A proline lies amid the strands that form this site on a pyridoxamine 5'-phosphate oxidase family protein from Nocardioides. Valines and a leucine make a nonpolar patch around it, bordered by arginines. The binder, a 69-residue miniprotein, meets this surface with two helices and the loop between them. No measurements enter this account; every structure and outcome is predicted.

Target sequence: MAARERALVELATDACWGLLQGSRVGLLAWTAPDGPTVRPVNLAVAGRTITFRTAAGSAMTQQVDDSLVALQVGATDGVERTGWSVLVRGTASVSFSSEEASPAEPWLRGARPVTVTVHAREVTGRVLVDDEGQIPHG

Starting binder: MTKEELKALARRIQKERKEKQVRDFREDAAENGEPEGFTPEDVELGVRMLEAFFDSALEAALARVERMQ

Co-folded model of the target and the binder:
């Protein structure tokens, strides 16, 4: 077996945003009353604006509004033993659609979707490269 | 407690956490449609990301135990 040395190389900020814009799923992390919590979320990234939707009555909705969060996105290749990750640190805010105004059925309110925006304060990323500095392909 | 006993404990704890989080995520997706817009492909990608997160946390915990006195 040939031993290959691998290095983690810091990604430039524009590269981080490019990878975020190409990603559909990320892990959102926040502090819940019972400790740190992570959940996958379905991302929409337009420019430097990160959003996802979740249920209004979910624990996430109650816990992330106006709070510090982290969002991590990454991909790995087990065959080549390579990968990249991007970490966003910032705050989240929850907004409700105007179409949700005046719901007539209170038991349905918790199921309606809300939009969460992640306001990035810091974006960092790293890529694992081989001895030749090559980034893996899928 | 020996290093090997601590490593076995760390593996057990992280396995239980990983399994619970994956199970809870799959149940929310299947039963509640949460979050909105997850396709089955997105669910499986989310599971892989969760598993990688916990596997990475385990690696860090094991390395810390190995460095103990």
């Amino acid at each position: 077996m040939a031993a290959r040395e691998r290095a983690l190389v810091e990604l430039a900020t524009d590269a981080c945003w490019g990878l975020l814009q190409g990603s559909r799923v990320g892990l959102l992390a926040w502090t819940a009353p019972d400790g740190p919590t992570v959940r996958p979320v379905n991302l929409a990234v337009a420019g430097r604006t990160i959003t996802f939707r979740t249920a209004a009555g979910s624990a996430m909705t109650q816990q992330v509004d106006d709070s510090l969060v982290a969002l991590q996105v990454g991909a790995t290749d087990g065959v080549e033993r390579t990968g990249w990750s991007v970490l966003v640190r910032g705050t989240a805010s929850v907004s409700f659609s105007s179409e949700e105004a005046s719901p007539a059925e209170p038991w349905l309110r918790g199921a309606r979707p809300v939009t969460v925006t992640v306001h990035a304060r810091e974006v960092t990323g790293r890529v694992l490269v081989d001895d030749e500095g090559q980034i893996p392909h899928g | 407690m020996t290093k090997e006993e601590l490593k076995a404990l760390a593996r057990r704890i992280q396995k239980e956490r990983k399994e619970k989080q994956v199970r809870d995520f799959r149940e929310d997706a299947a039963e509640n449609g949460e979050p909105e817009g997850f396709t089955p492909e997105d669910v499986e990608l989310g599971v892989r990301m969760l598993e990688a997160f916990f596997d990475s946390a385990l690696e860090a915990a094991l390395a810390r135990v190995e460095r103990m006195q």

Each mutant is made from, and compared with, the best design so far, called the template. The starting binder is the first template.

## Mutant 1: Leu50 to Glu

The predicted verdict on Leu50 to Glu, in the binder's second helix, is much worse binding. Leucine rests against target Leu27, Val38 and Pro40, whereas the mutant has no reliable bound position. Burying a carboxylate among these nonpolar groups probably strips away its water without compensation.

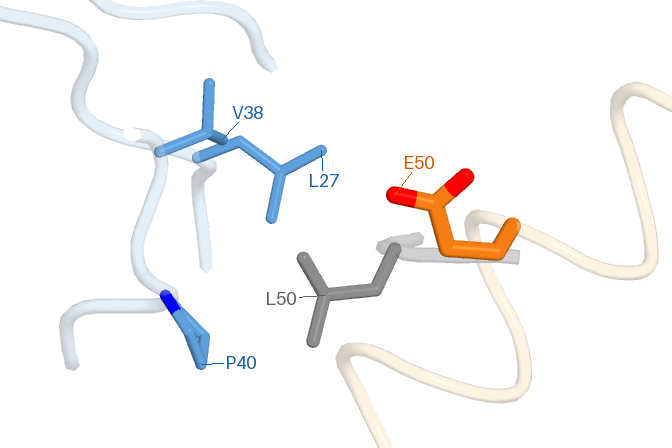
Binder Leu50 (gray) to Glu (orange), with target Leu27, Val38 and Pro40 in blue. Throughout, dashed lines are the polar contacts of just the one model drawn; the text counts only contacts that most of the models share.

## Mutant 2: Asp42 to Tyr

Due to Asp42 to Tyr, also in the second helix, the modelled interaction is severely undermined. Aspartate forms a salt bridge with target Arg24 and touches Val25. With tyrosine, the binder cannot be placed with confidence, plausibly because a bulky neutral ring replaces the arginine's charge partner.

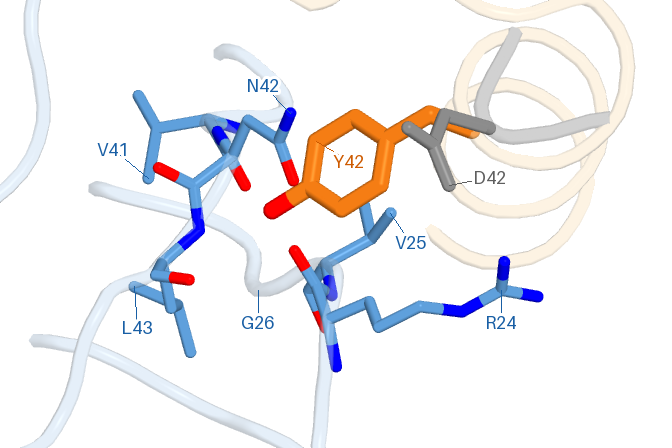
Asp42 to Tyr, overlaid on the template's pose, near target Arg24, Val25 and Asn42.

## Mutant 3: Met49 to Arg

Modelling Met49 to Arg suggests poorer binding to the target. From the second helix, methionine stretches over target Val25, Gly26 and Leu27. Arginine is also long and flexible, but its charged tip probably suits this surface badly, and no dependable complex emerges.

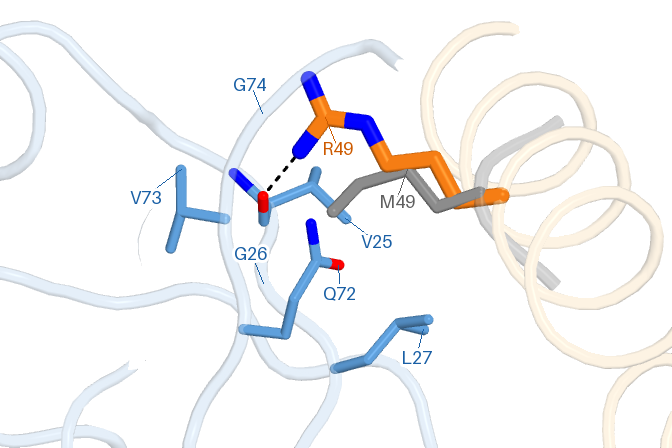
Met49 to Arg, with target Val25, Gly26 and Leu27.

## Mutant 4: Glu34 to Thr

As far as predicted binding goes, Glu34 to Thr in the first helix is about neutral. Glutamate touches target Thr54 and hydrogen-bonds to it and to the backbone of Ala55, while threonine makes no lasting contact. Those bonds may be worth little more than bonds to water. The template keeps Glu34.

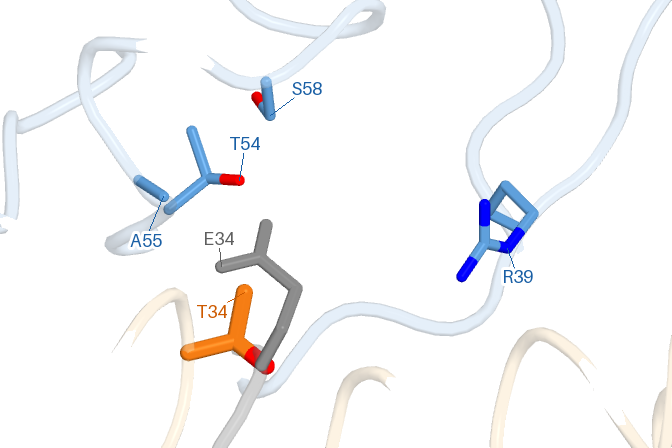
Glu34 to Thr, with target Arg39, Thr54 and Ala55.

## Mutant 5: Phe25 to Tyr

With Phe25 to Tyr in the first helix, the binder is expected to bind less tightly. Either ring meets target Pro40, but binder Glu36 loses its salt bridge to target Arg53, and Phe38 in the binder's loop leaves target Pro40 and Val41. Accommodating the hydroxyl may shift these neighbouring parts of the interface.

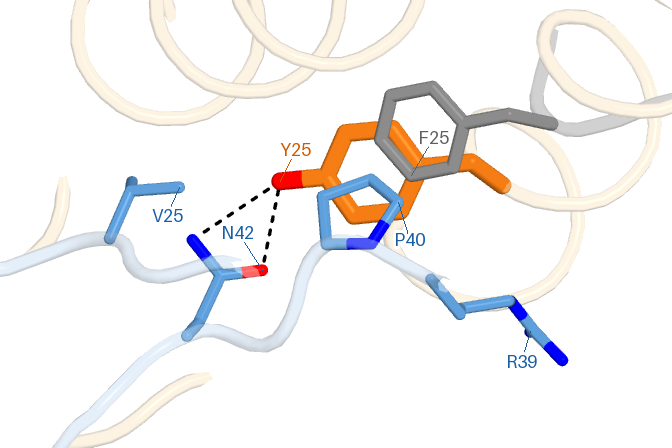
Phe25 to Tyr, with target Arg39 and Pro40.

## Mutant 6: Met49 to Thr

For Met49 to Thr, the computed verdict is greatly worsened binding. Methionine's fit along target Val25, Gly26 and Leu27 gives way to an uncertain docking. Threonine is probably too short and polar to cover that strand, and its branching near the backbone is poorly suited to a helix.

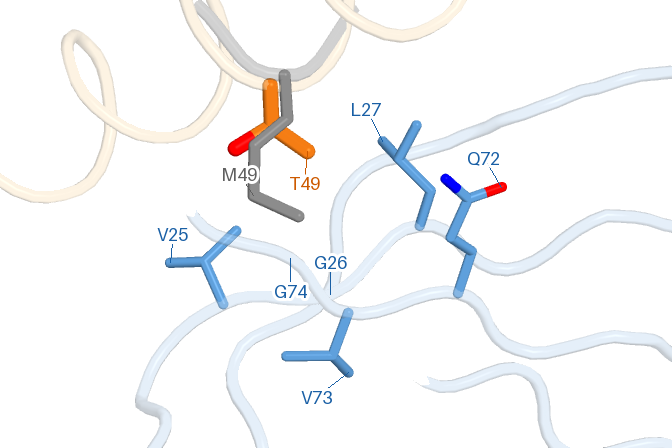
Met49 to Thr, beside target Val25, Gly26 and Leu27.

## Mutant 7: Phe25 to Trp

Due to Phe25 to Trp, the predicted interaction is weakened. The indole still lies against target Pro40, but binder Phe38 loses its own contact with that proline. As with tyrosine, a larger side chain here seems to disturb a neighbour that shares the same surface.

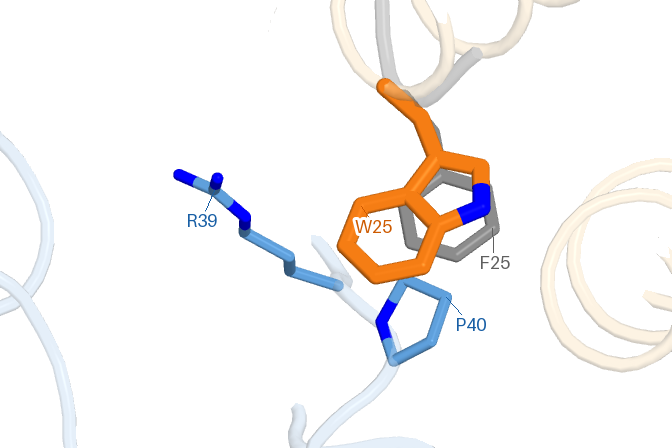
Phe25 to Trp, beside target Arg39 and Pro40.

## Mutant 8: Leu50 to Arg

Evaluating Leu50 to Arg suggests far poorer binding in the model. Leucine's seat on target Leu27, Val38 and Pro40 has no convincing counterpart in the mutant. A positive charge fares badly just as a negative one does, which points to burial of charge, whatever its sign, as the difficulty.

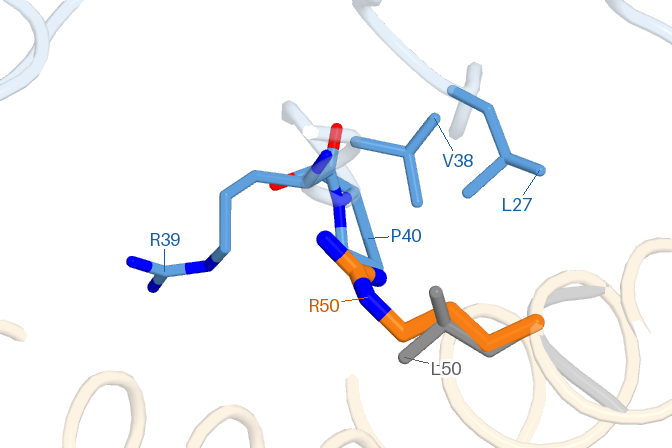
Leu50 to Arg, overlaid on the template's pose, with target Leu27, Val38, Arg39 and Pro40.

## Mutant 9: Phe53 to Val

Where computed binding is concerned, Phe53 to Val in the second helix is detrimental. The ring spans target Leu27 and Val38, but valine only grazes Leu27. Nonpolar character alone appears insufficient when the side chain cannot reach across the gap.

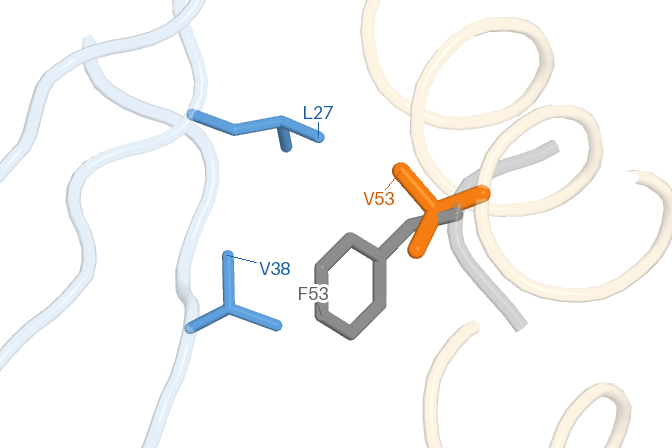
Phe53 to Val, with target Leu27 and Val38.

## Mutant 10: Gly46 to Asn

With Gly46 to Asn, the binder is expected to bind much less tightly. This glycine just brushes target Val25 and Pro40, and the mutant finds no well-defined placement. The absence of a side chain probably lets the second helix approach the strands closely, leaving no room for an amide.

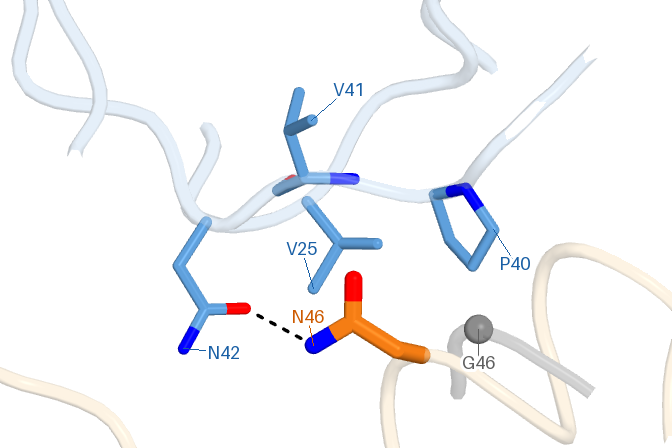
Gly46 to Asn, with target Val25, Pro40, Val41 and Asn42.

## Mutant 11: Phe54 to Arg

The predicted verdict on Phe54 to Arg, in the second helix, is roughly steady binding. Phenylalanine leans on target Val38, whereas arginine holds no consistent contact. Elsewhere, binder Pro35 gains a contact with target Val41, which may help offset the loss in this template. Phe54 is retained.

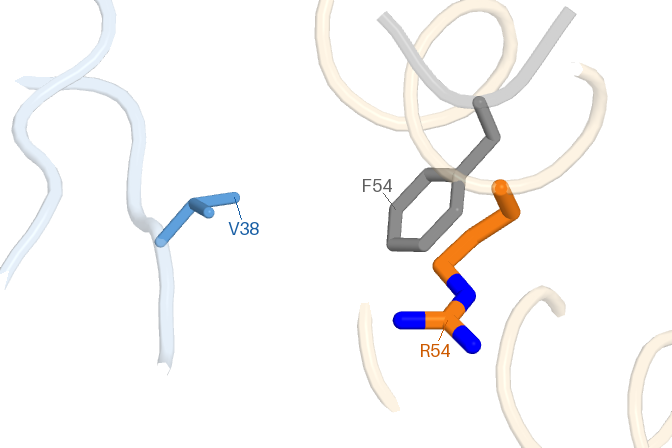
Phe54 to Arg, with target Val38.

## Mutant 12: Phe53 to Gly

Due to Phe53 to Gly, the computed interaction is badly undermined. No side chain remains to cover target Leu27 and Val38, and the bound arrangement becomes uncertain. The decline from phenylalanine through valine to glycine fits a need for nonpolar bulk, although glycine may also loosen the helix.

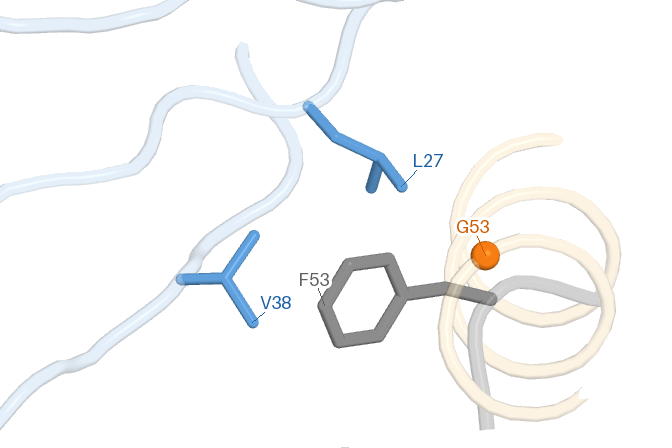
Phe53 to Gly, beside target Leu27 and Val38.

## Mutant 13: Leu50 to Lys

Modelling Leu50 to Lys suggests much poorer binding. In place of leucine's fit against target Leu27, Val38 and Pro40, there is again no trustworthy complex. Lysine's hydrocarbon stem apparently cannot make up for bringing an ammonium group onto this patch.

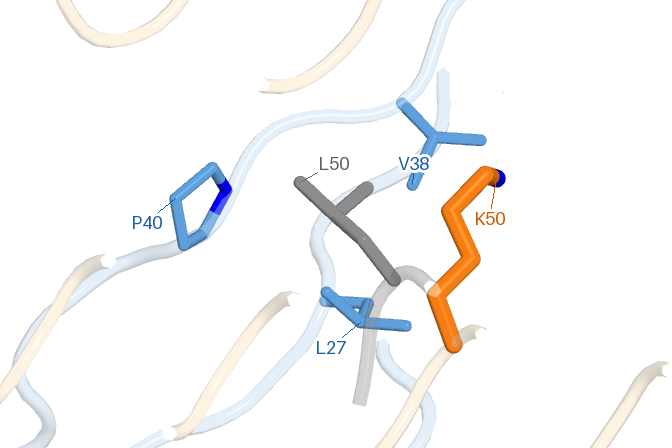
Leu50 to Lys, with target Leu27, Val38 and Pro40.

## Mutant 14: Gln21 to Phe

As far as predicted binding goes, Gln21 to Phe in the first helix is highly beneficial. Glutamine hardly reaches target Val38, while the phenyl ring settles against it. Covering the valine with a nonpolar face probably extends the hydrophobic interface enough to outweigh a lost contact between binder Met49 and target Leu27. This mutant becomes the template.

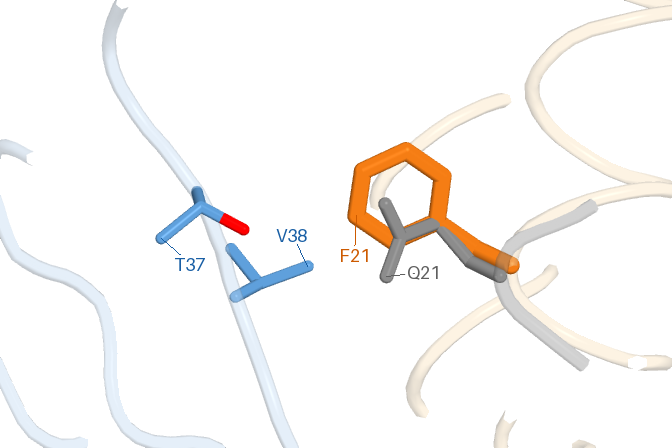
Gln21 to Phe, with target Thr37 and Val38.

## Mutant 15: Met49 to Gln

With Met49 to Gln, the binder is expected to bind far less tightly than the new template. Methionine there lies over target Val25 and Gly26. Glutamine instead hydrogen-bonds to the Val25 backbone and touches Leu27, while binder Asp28 adds packing against target Arg39. These gains probably fail to repay the cost of dehydrating an amide and losing methionine's fit.

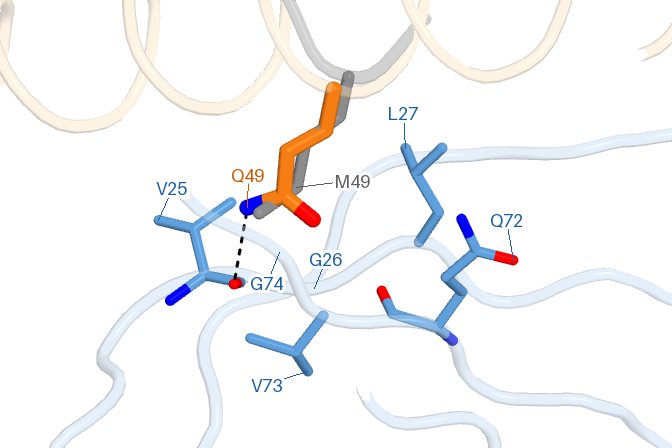
Met49 to Gln, near target Val25, Gly26 and Leu27.

## Mutant 16: Phe21 to Trp

For Phe21 to Trp, the modelled verdict is sharply worsened binding. Tryptophan keeps the contact with target Val38 and adds Thr37, and binder Met49 regains target Leu27. The contacts do not explain the loss.

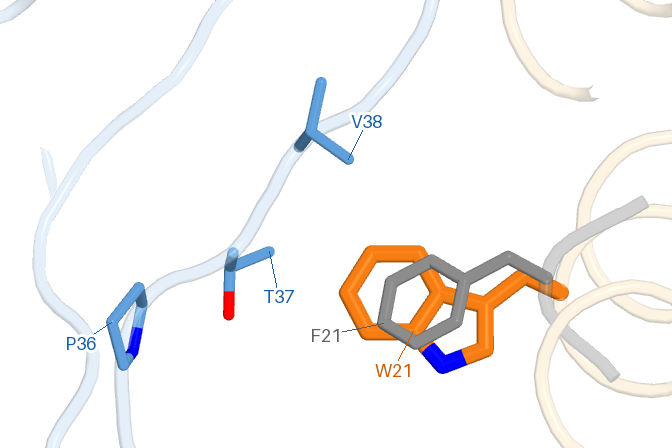
Phe21 to Trp, with target Pro36, Thr37 and Val38.

## Mutant 17: Phe25 to Thr

Due to Phe25 to Thr, the predicted interaction is undermined. Threonine still touches target Pro40, and binder Met49 and Leu50 pick up target Leu27 and Val38, respectively. Since smaller and larger replacements both fall short, a plain phenyl ring may best cover the proline without crowding its neighbours.

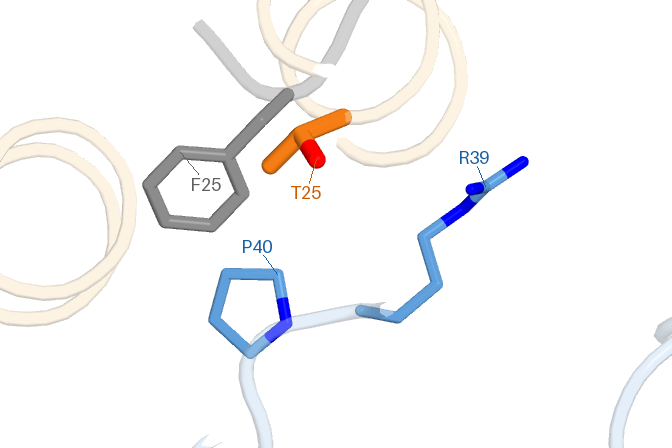
Phe25 to Thr, near target Arg39 and Pro40.

## Mutant 18: Phe54 to Leu

The computation for Phe54 to Leu suggests far poorer binding. Leucine does not maintain the ring's contact with target Val38, and binder Phe53 loses that valine too, although binder Leu50 gains it and Met49 gains target Leu27. Arginine's neutral result argues against a simple need for a ring here. The disturbance of Phe53, or the presence of Phe21 in this template, may make the difference.

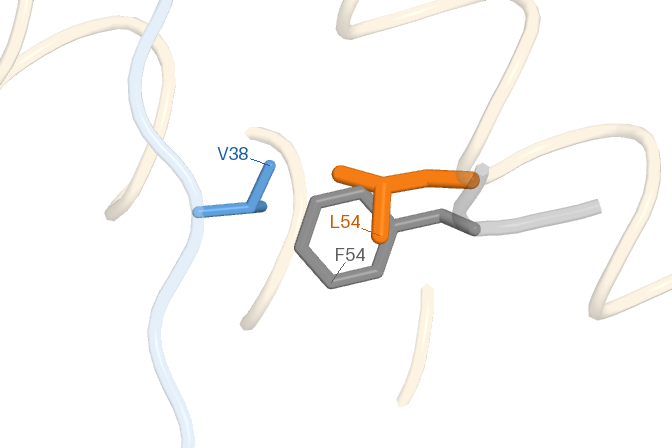
Phe54 to Leu, beside target Val38.

## Mutant 19: Pro35 to Leu

For predicted binding to the target, Pro35 to Leu near the end of the first helix is strongly beneficial. Proline sits against target Val41 and Asn42. Leucine occupies a different place, nestling among target Thr54, Ala55, Ala111, Arg112 and Pro113 and making a backbone hydrogen bond to Arg53. Binder Phe25 now also meets target Arg39, and binder Glu36 gains a salt bridge to Arg39 and a hydrogen bond to Thr54.

Replacing proline frees the backbone, restores an amide hydrogen and supplies a longer nonpolar side chain. Together these probably let the segment settle into a new fit. The edit is kept.

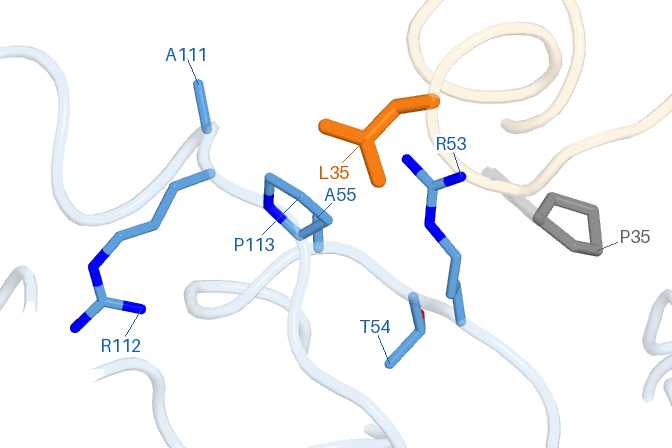
Pro35 to Leu, with the old binder overlaid on the new pose, among target Arg53, Thr54, Ala55, Ala111, Arg112 and Pro113.

## The resulting design

The best design overall carries Gln21 to Phe and Pro35 to Leu. It is predicted to bind far better than the starting binder, and its interface is modelled with confidence.

Final binder: MTKEELKALARRIQKERKEKFVRDFREDAAENGELEGFTPEDVELGVRMLEAFFDSALEAALARVERMQ

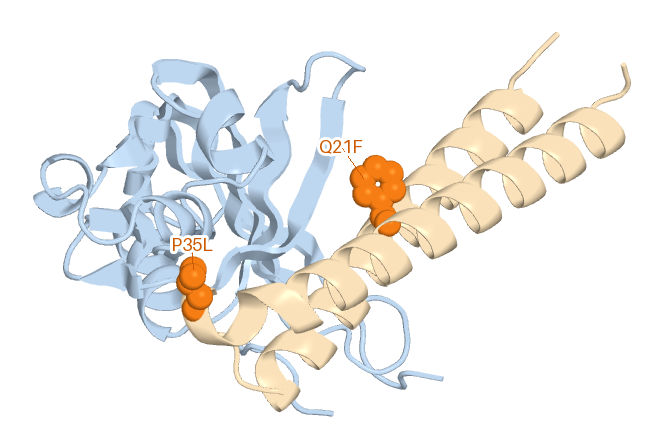
The final complex, with the target in pale blue, the binder in pale orange and the changed side chains, Phe21 and Leu35, as orange spheres.

## What the target wants

The predictions favor a continuous nonpolar cover over target Val25, Leu27, Val38 and Pro40. On the binder's second helix, this calls for flexible methionine at 49, leucine at 50 and a far-reaching ring at 53, with glycine at 46 apparently allowing a close approach. On the first helix, phenylalanine is the preferred residue of those tried at both 21 and 25, and leucine at 35 extends the interface toward target Ala55 and Pro113. Binder Phe38 and Leu45 also lie against the patch, though no edit tests them.

Around the border, the models favor acidic partners for the target's arginines. Binder Asp42 pairs with target Arg24, and binder Asp28 and Glu36 with target Arg39, although only Asp42 is tested directly. Binder Glu34 tolerates threonine and Phe54 tolerates arginine in the starting design, but Phe54 is safer retained alongside Phe21.

The changes to avoid in the binder are charge at 50, polar or charged groups at 49, a shortened side chain at 53, added bulk at 46 and a large neutral residue at 42. More contact is no guarantee of tighter predicted binding, as tryptophan at 21 and glutamine at 49 show: each side chain needs the size and polarity of the surface it covers.